Engineer: Which surface of the target does this minibinder cover?

Analyst: The N-terminal strand, nearby loops and neighbouring helices of a class II aldolase/adducin family protein from Pseudomonas aeruginosa. The structures and binding effects, however believable, are computed rather than measured.

Engineer: The target is MVHSHSPTVLPFSVSRAVALRPVCHMSGFLGAGAPVFEIRESGGDATDLLVRNNALGAALARSLGDASFVLMRGHGSTVVAPTLKQAVYRAVYAEVNARMQIEALNLGDVVYLSEEEAATACANIETQVDRPWELWKKRVQRLHASDVH

The 63-residue starting binder is MRLAYQDRNGRIRVIRVDDRGEAFYKIDELYEQGAPIFVVLPDDSEDSDETIKLALEILLRLL

Predicted structure:
Amino acid sequence: MVHSHSPTVLPFSVSRAVALRPVCHMSGFLGAGAPVFEIRESGGDATDLLVRNNALGAALARSLGDASFVLMRGHGSTVVAPTLKQAVYRAVYAEVNARMQIEALNLGDVVYLSEEEAATACANIETQVDRPWELWKKRVQRLHASDVH
Amino acid sequence: MRLAYQDRNGRIRVIRVDDRGEAFYKIDELYEQGAPIFVVLPDDSEDSDETIKLALEILLRLL
Repeated sequence: MVHSHSPTVLPFSVSRAVALRPVCHMSGFLGAGAPVFEIRESGGDATDLLVRNNALGAALARSLGDASFVLMRGHGSTVVAPTLKQAVYRAVYAEVNARMQIEALNLGDVVYLSEEEAATACANIETQVDRPWELWKKRVQRLHASDVH
Repeated sequence: MRLAYQDRNGRIRVIRVDDRGEAFYKIDELYEQGAPIFVVLPDDSEDSDETIKLALEILLRLL
């Protein structure tokens, strides 16, 4: 599980007009669109939007359901995956998809992946998560090595 | 469960939490202290603490 407060996906957590939906083969884990956790239903109308207890944590898990990614209205996002490398992959490409989707919406009507296309793309691309993981690992290690010289 | 985060000194820490609710409670406390990203792993994960720290380093650079 990766929990992030990155602002890139956050606009979709407060939009009633547009859900975060997959626009490319790299983001198939978004399925039919990311659900939005509405804390108001569990935490009341005067909430500070923070998940402060086990009851709110359970409500978040229910909003996620079988999905891989959940938006938390006005707060952040949570991604789940079977492996750590897949979770990291999904966290990165949720942000990439959000940027692409906003740009596509500025061009006009968007042709999203169907649920079946998203599932097929996810099953295929996520067998290869070691490739981006190793590239990202090398980038991190190169920055550490540059401090030696 | 293990929870990874970056502390105020820039050091990556891995701590244990009992369940997902405690994880989110701790996440909100640490977020108020400036930590923007968190990795949580279940007790049955075979990933080493070194691998979890690397995952967080990748996320901190890309997100």

Round one mutates the binder: V to N at position 39, V to I at 40 and L to N at 41. What happens?

Analyst: It scores level with the start, which remains the working design. On strand 3, I40 keeps the backbone pairing with target M1. N39 adds a hydrogen bond there, while N41 mostly loses target L84.

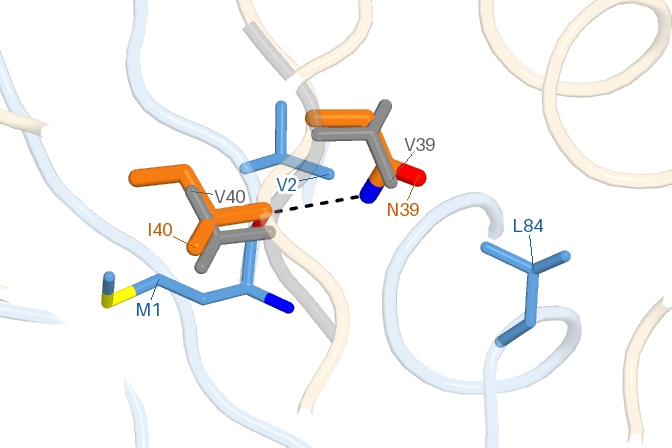
V to N at 39 and V to I at 40, old side chains gray and new orange, with target M1, V2 and L84 blue. In every panel, a dashed line is a polar contact in that particular model; a bond that most other predictions lack is treated as absent in the text.

Engineer: D to E at position 19, E to F at 22 and R to M at 61?

Analyst: Predicted binding hardly moves. On helix 2, M61 reaches beyond target L143 to W136, R139 and V140, but some contacts with target H5 disappear.

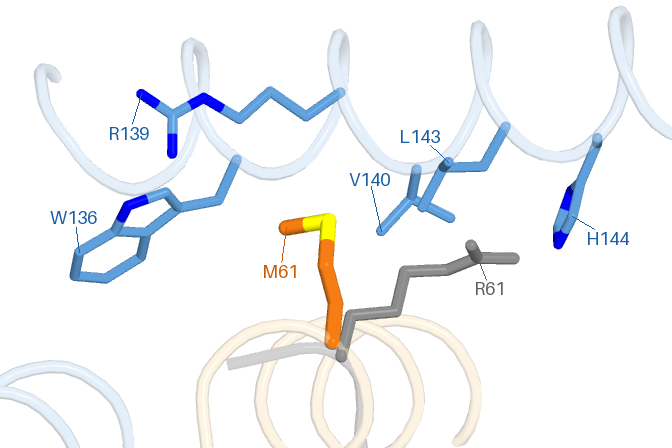
R to M at 61, near target W136, R139, V140 and L143.

Engineer: V to I at position 14, I to Q at 37 and R to S at 61?

Analyst: Expected affinity is similar. Loop residue Q37 hydrogen-bonds to target S4, while the short S61 only grazes target L143.

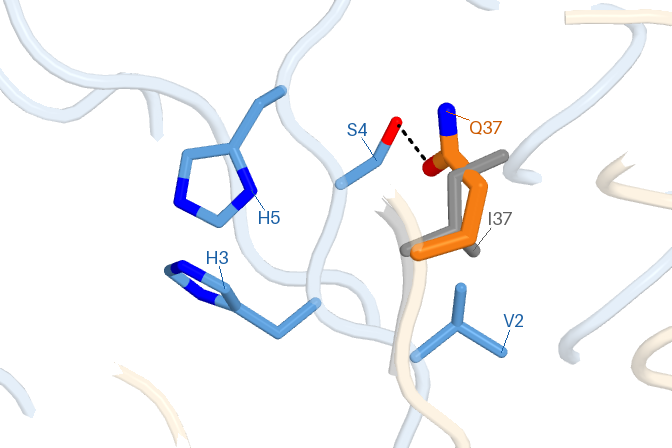
I to Q at 37, beside target S4.

Engineer: E to D at position 22, D to E at 28 and L to I at 59?

Analyst: This scores about even. On helix 1, the longer E28 loses the hydrogen bond to target V51's backbone. I59 still rests against target V2 and V88.

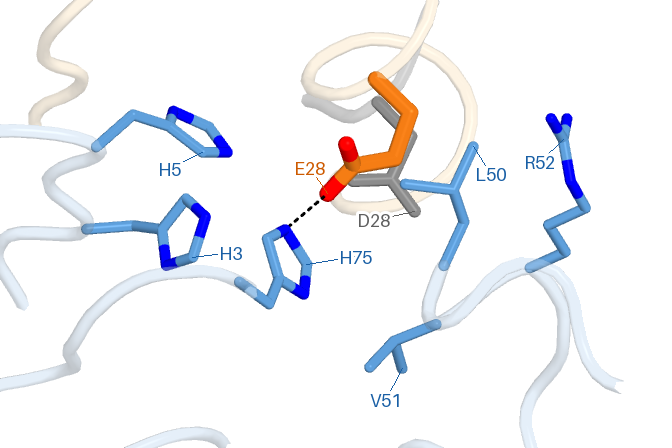
D to E at 28, near target L50 and V51.

Engineer: F to M at position 38 and E to Y at 57?

Analyst: The pair is predicted to bind worse. M38 preserves strand pairing but loses the ring's packing on target H3 and H5. Y57 touches target H144 without the former hydrogen bond. Either loss could matter.

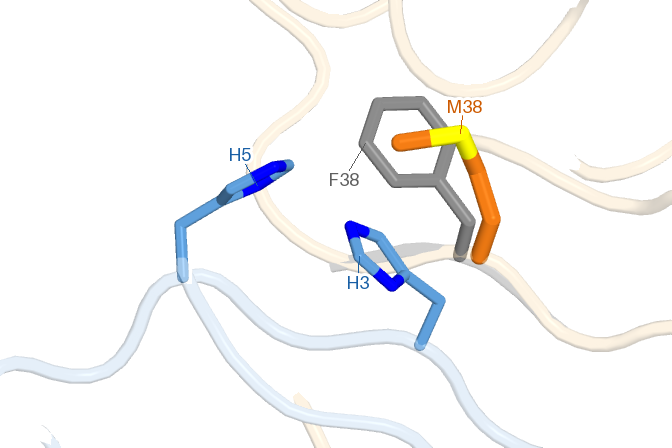
F to M at 38, beside target H3 and H5.

Engineer: F to D at position 38, I to A at 52 and L to K at 63?

Analyst: These are expected to reduce affinity. Packing from position 38 on the target histidines vanishes again, a plausible cause. Terminal K63 trades contact with target A91 for a salt bridge to E95.

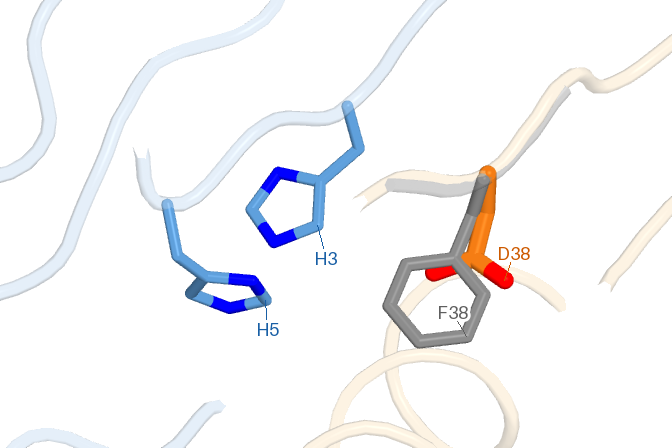
F to D at 38, beside target H3 and H5.

Engineer: L to S at position 54, R to T at 61 and L to F at 62?

Analyst: Predicted binding holds steady. F62 covers target V92 and W136 as leucine does, and S54's loss of target K137 and V140 seems tolerated here.

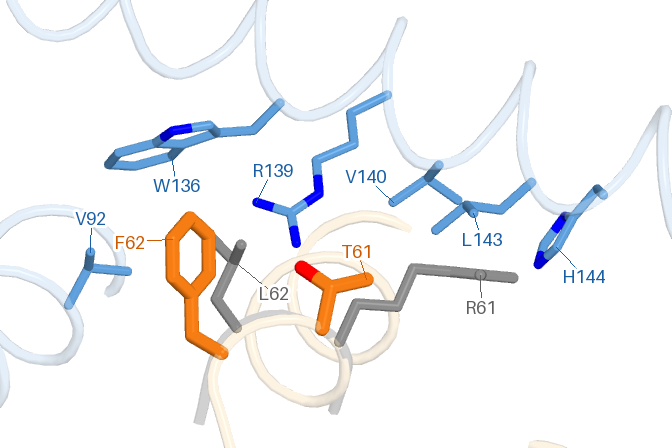
L to F at 62 and R to T at 61, near target V92, W136 and L143.

Engineer: G to A at position 21 and P to D at 36?

Analyst: This scores above the start and becomes the working design. A21's methyl lies against target G57 and A58. Loop residue D36 exchanges backbone pairing with target H5 for a side-chain hydrogen bond. Either mutation may contribute.

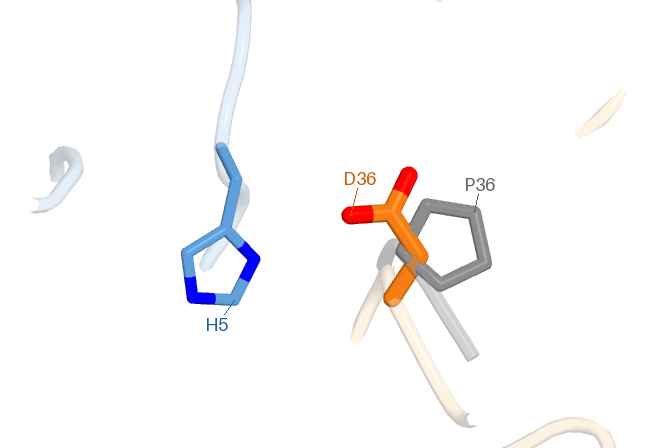
P to D at 36, beside target H5.

Engineer: E to P at position 57, R to Y at 61 and L to F at 63?

Analyst: It is predicted to bind far worse. Both aromatics add contacts, but P57 loses the hydrogen bond to target H144 and most contact with V140. Proline, lacking a backbone NH, probably disturbs helix 2.

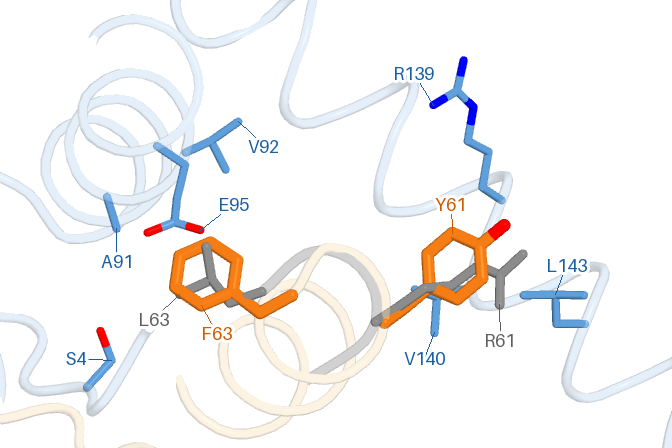
L to F at 63 and R to Y at 61, near target V92, E95 and R139.

Engineer: D to N at position 36, F to Y at 38 and L to M at 62?

Analyst: This round scores below the working design. Y38 and M62 preserve their contacts, so suspicion falls on N36 losing the side-chain bond to target H5, or binder A21 leaving target G57 and A58.

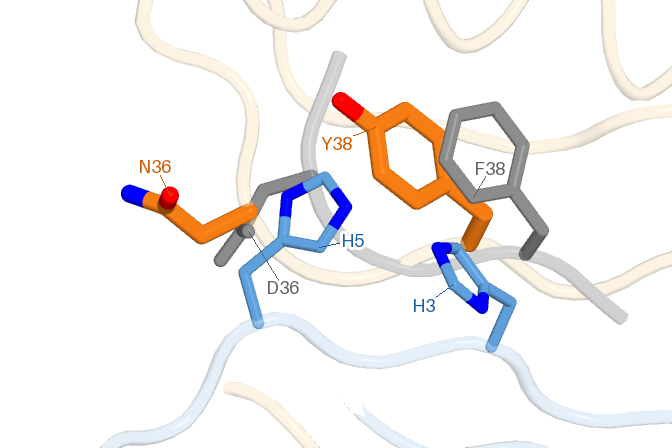
F to Y at 38 and D to N at 36, beside target H3 and H5.

Engineer: A to P at position 23 and R to Y at 61?

Analyst: Little change in affinity is expected. Y61 retains target R139 and L143. Binder A21 again leaves target G57 and A58, suggesting that contact is dispensable.

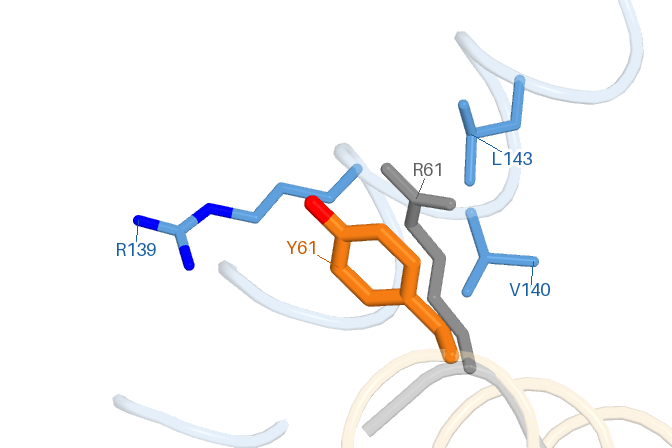
R to Y at 61, near target R139 and L143.

Engineer: F to L at position 24 and D to Y at 36?

Analyst: Together they are expected to reduce affinity sharply. On helix 1, L24 gains target G57 but no longer reaches T78, perhaps filling that hollow less well. Y36 lacks aspartate's side-chain bond to target H5. Their effects cannot be separated.

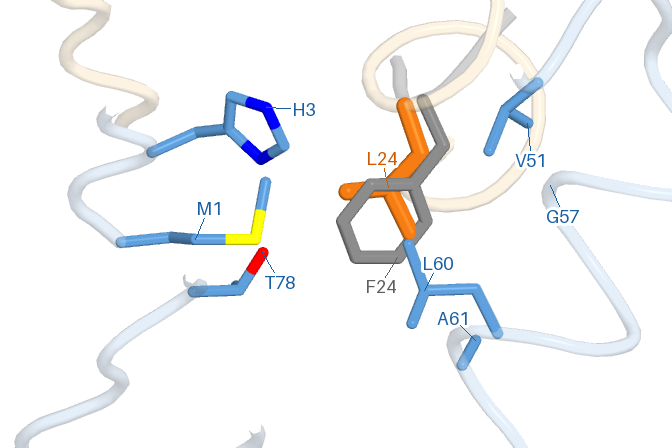
F to L at 24, among target M1, L60, A61 and T78.

Engineer: I to T at position 27 and L to G at 62?

Analyst: That variant is predicted to bind worse. T27 only brushes target H3, and glycine leaves target V92 and W136 without leucine's cover. Lost hydrophobic packing is the likely cost.

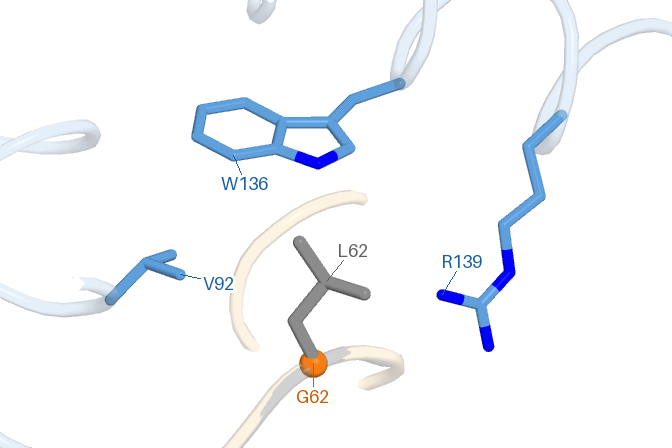
L to G at 62, near target V92 and W136.

Engineer: E to D at position 22, I to M at 52 and R to E at 61?

Analyst: These are expected to enhance affinity, and all enter the working design. R61 puts a positive charge beside target R139, whereas E61 forms a salt bridge and keeps the packing. D22 and M52 hardly meet the target, and rounds with uncharged residues at 61 show no gain, so the bridge is the likeliest explanation.

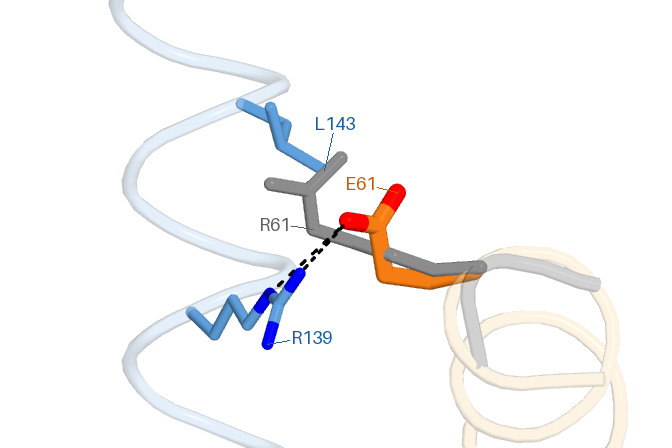
R to E at 61, beside target R139 and L143.

Engineer: A to V at position 21 and A to M at 55?

Analyst: It scores below the working design. V21 adds target N54 and M55 adds target V88, yet binder R20, T51 and L63 lose contacts with target G65, W133 and V92, respectively. The extra bulk may shift the binder.

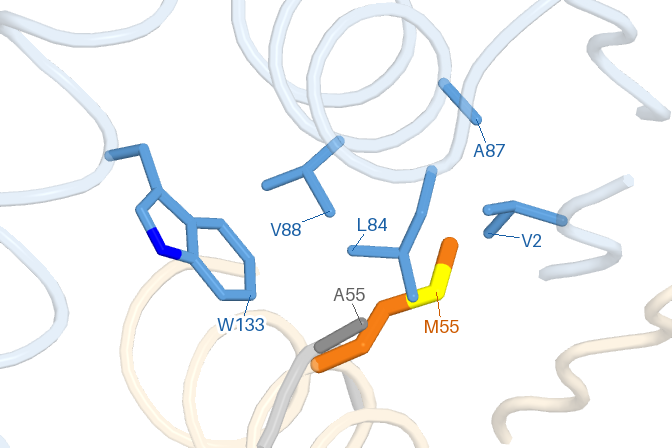
A to M at 55, near target L84, V88 and W133.

Engineer: E to V at position 32, F to L at 38 and L to D at 54?

Analyst: Far worse binding is predicted. V32 forfeits the salt bridge to target R52, and L38 the packing on target H3 and H5. D54 pairs with target K137 but loses V140, and its charge may suit that largely hydrophobic patch poorly.

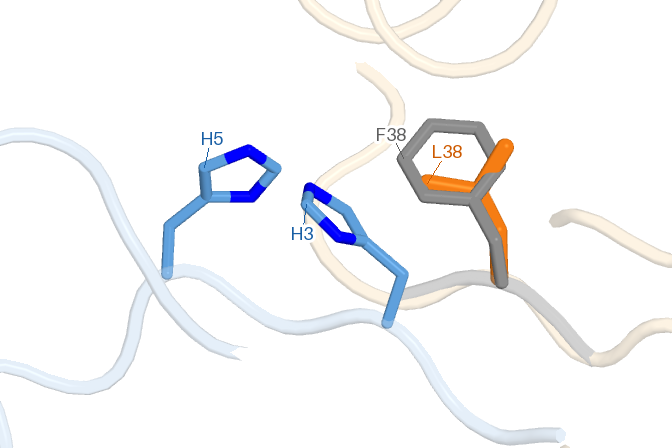
F to L at 38, beside target H3 and H5.

Engineer: Which design is best overall?

Analyst: The one carrying A21, D22, D36, M52 and E61, which scores far above the start with a confidently predicted interface: MRLAYQDRNGRIRVIRVDDRADAFYKIDELYEQGADIFVVLPDDSEDSDETMKLALEILLELL

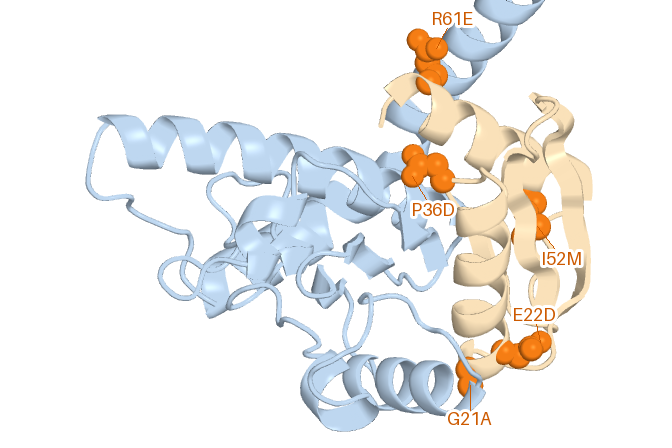
The final complex, target pale blue and binder pale orange, with side chains that differ from the start as orange spheres.

Engineer: What does this target want from a binder?

Analyst: The mutations come in groups, so individual preferences are inferred. The predictions favor backbone pairing from binder positions 38 and 40 to target H3 and M1, with an aromatic at 38 and aspartate at 36 engaging target H5. On helix 1, they favor phenylalanine at 24 against target L60 and T78, and glutamate at 32 facing target R52. On helix 2, hydrophobic residues at 58, 59 and 62 cover the target's V88, V92, W133 and W136, and glutamate is favored at 61 opposite target R139. The predictions argue against proline at 57, glycine at 62, losing the ring at 38, and enlarging 21 and 55 together.